# Substitutions in a nanobody against a Bacillota N-acetyltransferase

The target, an N-acetyltransferase from Bacillota: MNEIQHIDKQFIIGEIEHPKAFLSYFESGDKEISIDHTVVSPELRGQGIAKQLVDEAVKYAKAHDLKIVPICSYVRKVIEATPEYHDVLVK

The starting nanobody, numbered sequentially like the target: EVQLVESGGGLVQPGGSLRLSCAASGSDLRPLSGAWYRQAPGKGRELVAGINSFGDTAYADSVKGRFTISRDNAKNTLYLQMNSLRPEDTAVYYCAFLLIRRGSFRIRYYWGQGTLVTVSS

Backbone model:
Amino acid sequence: MNEIQHIDKQFIIGEIEHPKAFLSYFESGDKEISIDHTVVSPELRGQGIAKQLVDEAVKYAKAHDLKIVPICSYVRKVIEATPEYHDVLVK
Amino acid sequence: EVQLVESGGGLVQPGGSLRLSCAASGSDLRPLSGAWYRQAPGKGRELVAGINSFGDTAYADSVKGRFTISRDNAKNTLYLQMNSLRPEDTAVYYCAFLLIRRGSFRIRYYWGQGTLVTVSS
Repeated sequence: MNEIQHIDKQFIIGEIEHPKAFLSYFESGDKEISIDHTVVSPELRGQGIAKQLVDEAVKYAKAHDLKIVPICSYVRKVIEATPEYHDVLVK
Repeated sequence: EVQLVESGGGLVQPGGSLRLSCAASGSDLRPLSGAWYRQAPGKGRELVAGINSFGDTAYADSVKGRFTISRDNAKNTLYLQMNSLRPEDTAVYYCAFLLIRRGSFRIRYYWGQGTLVTVSS
């Protein structure tokens, strides 16, 4: 099982200093985060890990009344394709 | 230590253009992503534009079509080309870099000190 850890403005699978997968963001204003990268190592590909990282980031945003700016194109595609996520998207 | 130095701000007439630069200096650094923020007097900081290491970009709706973010990885420099400037663009502009320091692989966020842009006739 790949447990997702939330630390240092990242959602991480694996070791913090050498993650096997991560989604990173930075705080872009009051109640807003900008997601800049989603990276999955080759050994975890094909397991839906990138989607799981996006889902966790959206869950976090909803729980804290945050909006998301999807700099990362993968995140933009996932959020745009998922009607339940449209309420966190910064147009 | 890492330093971010913004430049290119100043006074410009409405409809004018400015090009902001943000150079990252320090020990061995590997930039991942960059962003420009701005803060007008009495208002909160807002994202203007962002760019990741693959060249994907995002812009605030208020600047789409007028501003362009770009980067020069060889110089560790982030740029913001601002065209068709309006008085509403008056603000202190801050750059931010997401960086990896050599030897750690730990991702770190760094902020510049800001450069003032005033758009007034």

All structures and effects on binding described here were a model's predictions, not measurements.

## Mutant 1: N52T/L98M

Asn52, in the binder's CDR2, hydrogen-bonded to the backbone of target Asp36 and packed against Ile71. Leu98, in CDR3, only grazed target Ser24 and Asp36.

The mutant came out behind in the prediction, so the starting design remained the parent. No reliable pose emerged. Threonine, shorter and branched, may have been unable to reproduce the asparagine's bond.

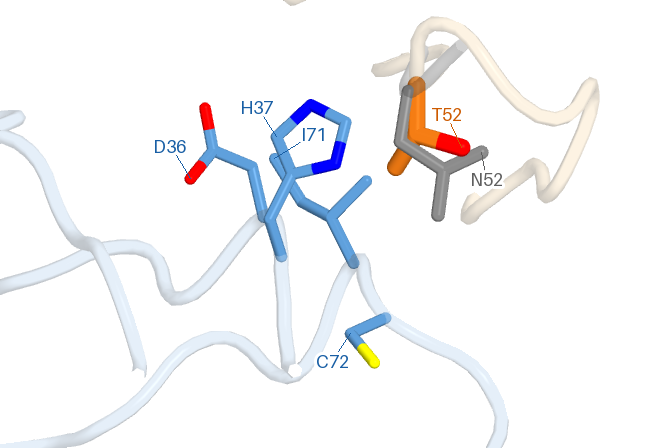
N52T near target Asp36, His37, Ile71 and Cys72, with the old side chain gray, the new one orange and target residues blue. The close-ups each come from a single predicted structure, whose polar contacts are dashed; only those that persist from model to model count as bonds in the text.

## Mutant 2: I107A

Ile107, in CDR3, rested against target Gln10 and Phe22.

This substitution was predicted to be beneficial and was carried forward. Alanine kept the contact with Phe22, and its backbone formed a hydrogen bond to Gln10. The smaller side chain probably let the loop settle closer to the target.

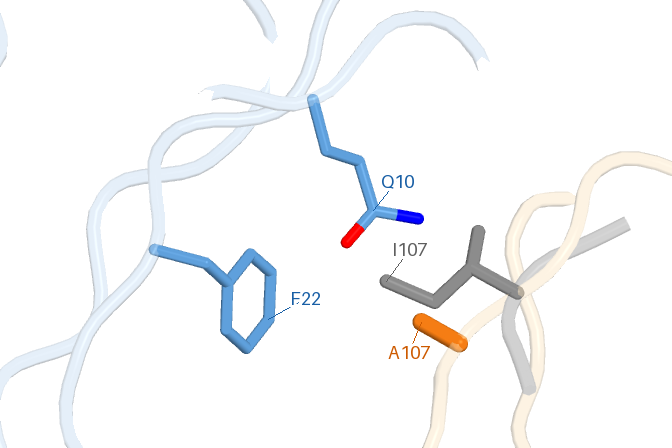
I107A beside target Gln10 and Phe22.

## Mutant 3: S33R/D56Y/F105G/Y109R

Ser33, in CDR1, hydrogen-bonded to target Asp36, and Asp56, in CDR2, to target Ser73. In CDR3, Phe105 lay against target His18, while Tyr109 packed on Tyr25 and Phe26 and bonded to Asp36 and the Tyr25 backbone.

The mutant scored far below the parent and was dropped. The model could not place it with confidence. Arginine may have been too long for the serine's close approach to Asp36, although any of the substitutions could have contributed.

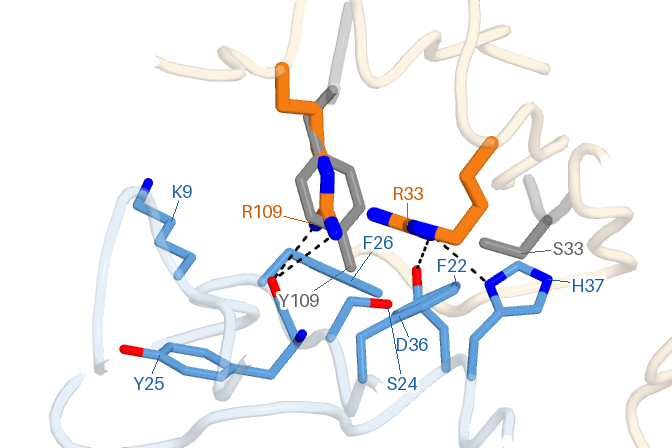
Y109R and S33R near target Tyr25, Phe26 and Asp36.

## Mutant 4: F105M/R106I

Binder Phe105 touched target His18. Its neighbor Arg106 formed salt bridges with target Asp8 and Glu17 and packed against Ile16.

By the model, this mutant was much less likely to bind, and the parent stayed. Its pose was uncertain. Isoleucine cannot pair with carboxylates, so the lost charge was a plausible cause.

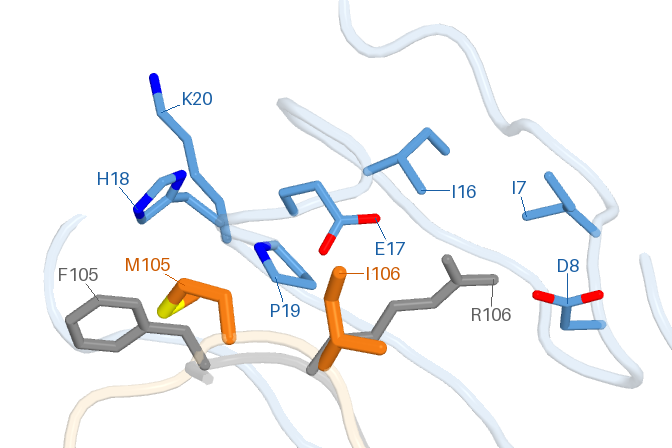
R106I and F105M near target Asp8, Glu17 and His18, with the designs superposed.

## Mutant 5: F54E/D56N/A58V/F105L

In CDR2, Phe54 packed on target His37, Asp56 bonded to Ser73, and Ala58 touched Ile71. Phe105, in CDR3, still lay on target His18.

The combination ranked better and became the parent. Glu54 took over the hydrogen bonds to target Ser73, Asn56 bonded to the Ile71 backbone, Val58 reached Phe26, Val69 and Ile71, and Leu105 rested on Pro19. Binder Asn52 also gained a bond to the Ile71 backbone, though binder Ala35 and Tyr37 no longer packed on Phe26. Better filling of a hydrophobic patch and rearranged hydrogen bonds may both have helped, but no substitution was tested alone.

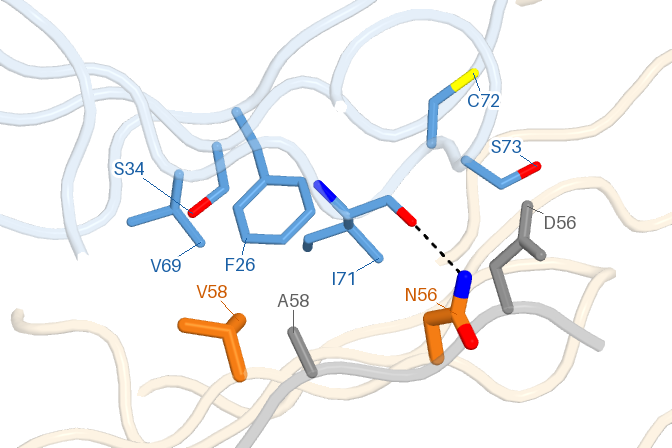
D56N and A58V near target Phe26, Val69, Ile71 and Ser73.

## Mutant 6: S33R/V58F/L98T/R106L

Binder Ser33 bonded to target Asp36, Val58 covered the Phe26 patch, Leu98 made only glancing contacts, and Arg106 paired with Asp8 and Glu17.

These substitutions were predicted to be strongly deleterious and were discarded. No dependable pose was found. Crowding at positions 33 and 58 and the missing charge at 106 were all possible causes.

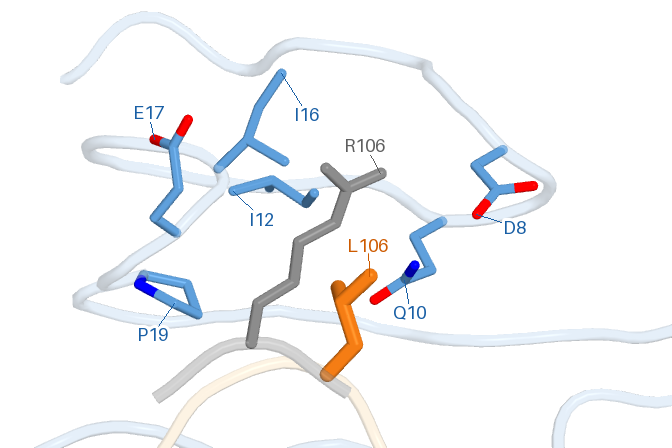
R106L near target Asp8, Ile16 and Glu17.

## Mutant 7: G34M/Y109M

Gly34, in CDR1, had no lasting contact with the target. Tyr109, in CDR3, packed on target Lys9 and bonded to the Tyr25 backbone.

The mutant came out ahead in the prediction and replaced the parent. Neither methionine touched the target consistently, and binder Tyr37 lost its bond to the backbone of target Glu27. The contacts did not explain the gain, though the tyrosine at 109 was evidently dispensable.

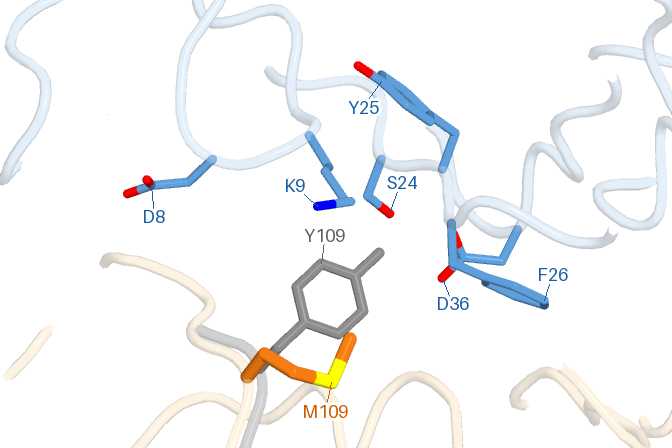
Y109M near target Lys9, Tyr25 and Phe26.

## Mutant 8: N52R/R106Q

Binder Asn52 bonded to the backbones of target Asp36 and Ile71, and Arg106 held its salt bridges to Asp8 and Glu17.

The pair ranked far worse, leaving the parent unchanged. The model settled on no clear pose. Arginine was probably too large for the space between Asp36 and Ile71, and glutamine, although polar, offered the acidic residues no charge.

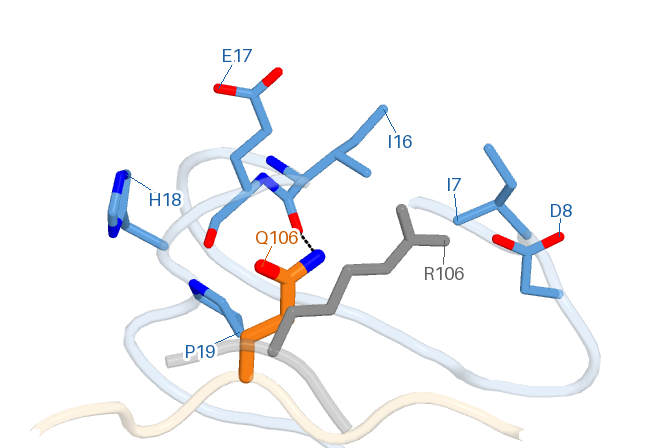
R106Q near target Asp8, Ile16 and Glu17.

## Mutant 9: L32A/S33L/L105Y/A107D

In CDR1, Leu32 packed on target Phe22 and His37, and Ser33 bonded to Asp36. In CDR3, Leu105 brushed target Pro19, while Ala107 touched Phe22 and bonded through its backbone to Gln10.

The mutant scored well below the parent and was set aside. Its placement was unreliable. The substitutions trimmed a hydrophobic contact, removed a hydroxyl and put an acid next to Phe22, any of which could have been costly.

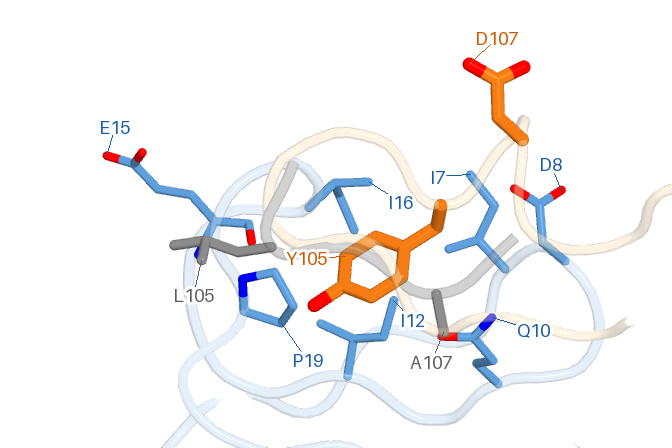
L105Y and A107D near target Asp8, Gln10 and Pro19, with the designs superposed.

## Mutant 10: I100L/R106L

Ile100, in CDR3, made no persistent contact, whereas Arg106 paired with target Asp8 and Glu17.

The model judged binding much less likely, and the parent was kept. Leu100 also stayed clear of the target, and Leu106 packed only on Pro19. Binder Arg108 lost its own salt bridge to target Glu17, suggesting that Arg106 had helped position the surrounding loop.

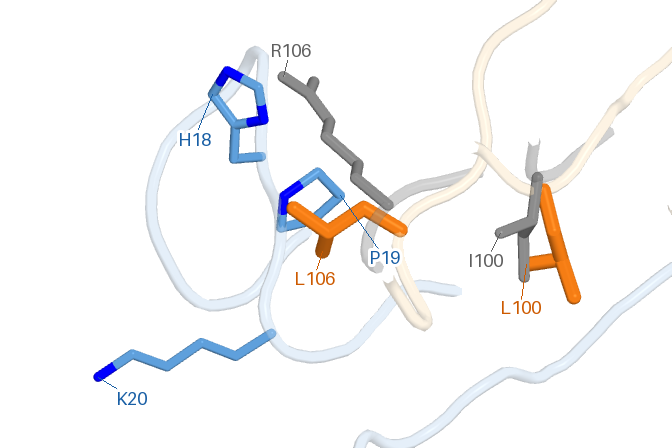
R106L and I100L near target His18, Pro19 and Lys20, with the designs superposed.

## Mutant 11: V58P/R108G

Binder Val58 packed on target Phe26 and Val69, and Arg108 formed a salt bridge with Glu17.

This mutant fell far behind in the prediction and was not retained. It had no well-defined pose. Proline may have distorted the strand at the end of CDR2, while glycine removed a charge and probably loosened CDR3.

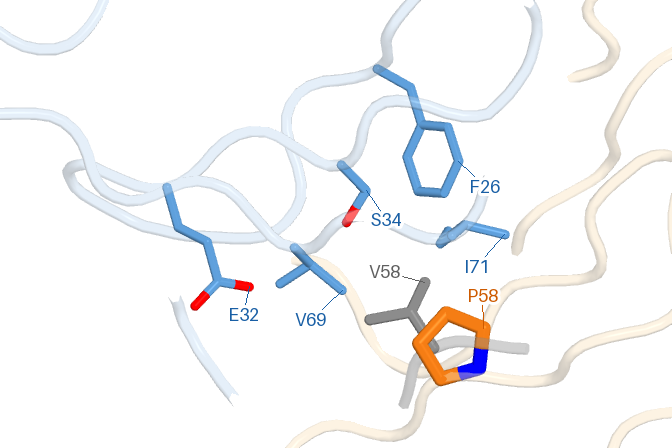
V58P near target Phe26, Val69 and Ile71.

## Mutant 12: L29Y/I100M

Neither Leu29, in CDR1, nor Ile100, in CDR3, was in sustained contact with the target.

The mutant scored above the parent and took its place. Met100 now packed on target Phe22, while Tyr29 stayed off the interface and binder Leu32 lost a backbone bond to target His37. Methionine's long, flexible side chain suits an aromatic face and may have supplied the gain, though an indirect effect of Tyr29 could not be excluded.

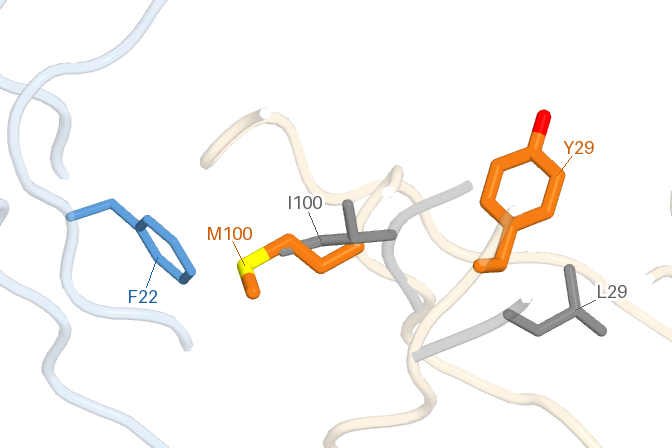
I100M and L29Y, with target Phe22.

## Mutant 13: L32I/S33A/G50Q/R106S

Binder Leu32 lay on target Phe22 and His37, Ser33 bonded to Asp36, and Gly50, in CDR2, skimmed Phe26. Arg106 paired with target Asp8 and Glu17 and bonded to the Ile16 backbone.

The set was predicted to be highly deleterious, so the parent stood. The nanobody adopted a different pose, with Ile32 on target Val90, Gln50 against Phe26 and Ser34, Ala33 just reaching Val69 and Ile71, and Ser106 near Glu80. Losing polar anchors in both CDR1 and CDR3 may have allowed the shift.

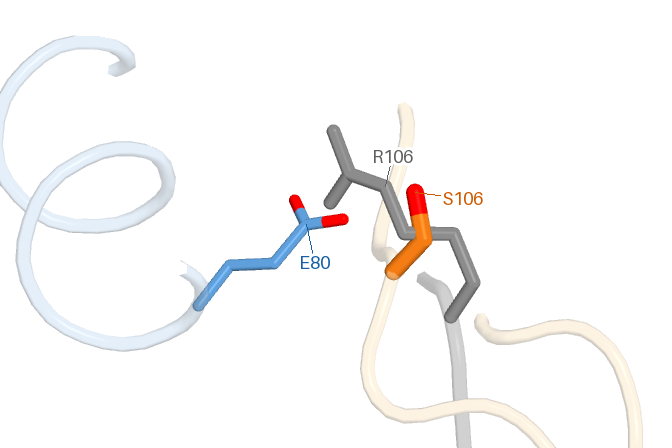
R106S near target Glu80, with the designs superposed.

## Mutant 14: L105K/R108N

In this parent, Leu105 nestled among target Pro19, Lys20, Phe22, Val39 and Ser41, and Arg108 paired with Glu17.

The mutant ranked worse and was dropped. Lys105 touched the target only lightly, Asn108 made no stable contact, and binder Met100 slipped off Phe22. A charged side chain probably suited leucine's largely nonpolar site poorly, and the lost salt bridge may have added to the cost.

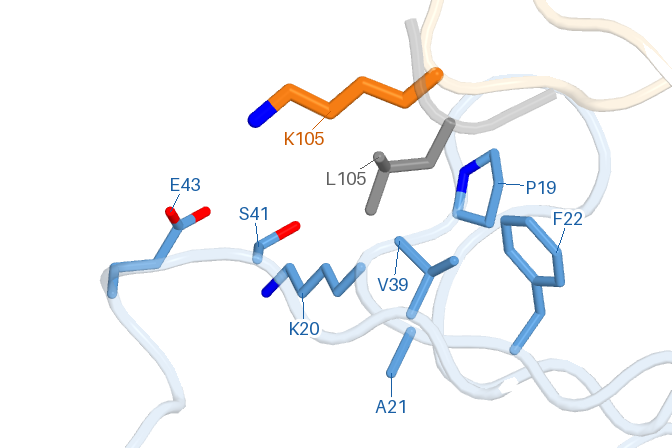
L105K near target Pro19, Phe22, Val39 and Ser41.

## Mutant 15: E54D/M100L/S104T/R106V

Binder Glu54 bonded to target Ser73, Met100 packed on Phe22, Ser104 grazed Glu17, and Arg106 paired with Asp8 and Glu17.

By the model, the mutant was less likely to bind, and the parent remained. Leu100 kept the Phe22 contact, but the shorter Asp54 scarcely reached Ser73, Thr104 had no regular partner, and Val106 packed only on Pro19. The lost polar bonds probably mattered, although the contacts did not show why this setback was milder than others involving Arg106.

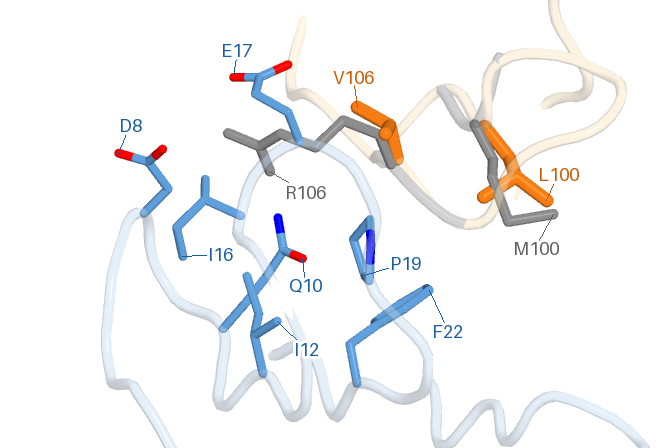
R106V and M100L near target Asp8, Glu17, Pro19 and Phe22.

## Mutant 16: R30I/S53D/E54G/R106L

Arg30, in CDR1, had no consistent partner. Binder Ser53 bonded to target His37, Glu54 to Ser73, and Arg106 paired with Asp8 and Glu17.

The mutant scored far below the parent and was discarded. Asp53 preserved the His37 bond, but Ile30 and Gly54 made no lasting contact, and Leu106 met only Pro19. Losing the Ser73 bonds along with the salt bridges was the likely cause.

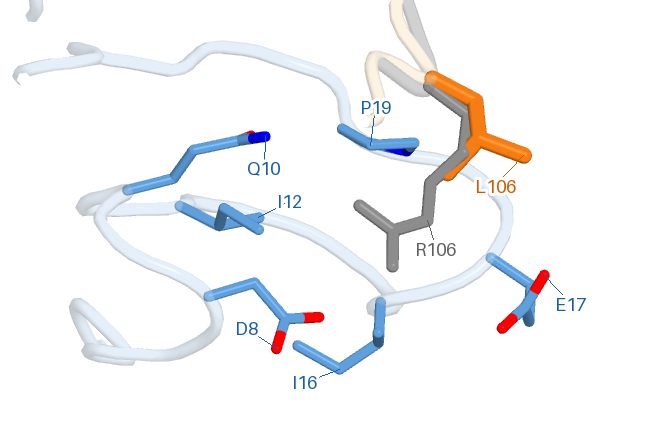
R106L near target Asp8, Glu17 and Pro19.

## Mutant 17: S33G/S53G/V58P/R108N

Binder Ser33 and Ser53 bonded to target Asp36 and His37, respectively. Val58 packed on target Phe26 and Val69, and Arg108 paired with Glu17.

The combination ranked much worse, and the parent was retained. No trustworthy pose resulted. Interactions were removed from every CDR at once, so no single substitution could be blamed.

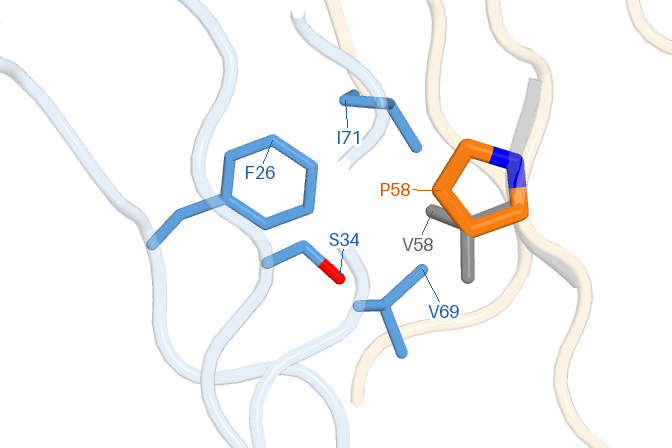
V58P near target Phe26, Val69 and Ile71, with the designs superposed.

## The best design and what the predictions favored

Mutant 12 was the best overall, ranking far better than the start, with a confidently predicted interface. It carried L29Y/G34M/F54E/D56N/A58V/I100M/F105L/I107A/Y109M.

Its sequence: EVQLVESGGGLVQPGGSLRLSCAASGSDYRPLSMAWYRQAPGKGRELVAGINSEGNTVYADSVKGRFTISRDNAKNTLYLQMNSLRPEDTAVYYCAFLLMRRGSLRARMYWGQGTLVTVSS

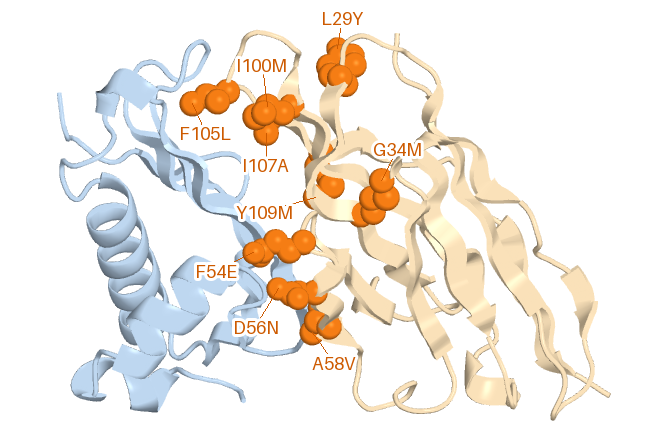
The final complex, with the target pale blue, the binder pale orange and the substituted side chains as orange spheres.

The predictions favored positive charge facing target Asp8 and Glu17, supplied by binder Arg106 and supported by Arg108. They also favored compact polar side chains: Ser33 at target Asp36, Ser53 at His37, and Asn52 and Asn56 against the target backbone at Asp36 and Ile71. At binder position 54, glutamate was long enough to bond to target Ser73.

Aliphatic side chains of matched size suited the nonpolar surfaces. Binder Leu32, Met100, Leu105 and Ala107 gathered around target Phe22, while framework Leu47 and Val58 covered Phe26. At 107, alanine was favored over isoleucine, the only substitution tested alone.

The changes to avoid, by the model, were removal of either arginine's charge, replacement of Ser33 or Asn52, shortening of Glu54, proline or phenylalanine at 58, and charged residues at 105 or 107. Each was seen only alongside other substitutions, so these cautions remained inferences, best supported by repetition for Arg106 and Ser33.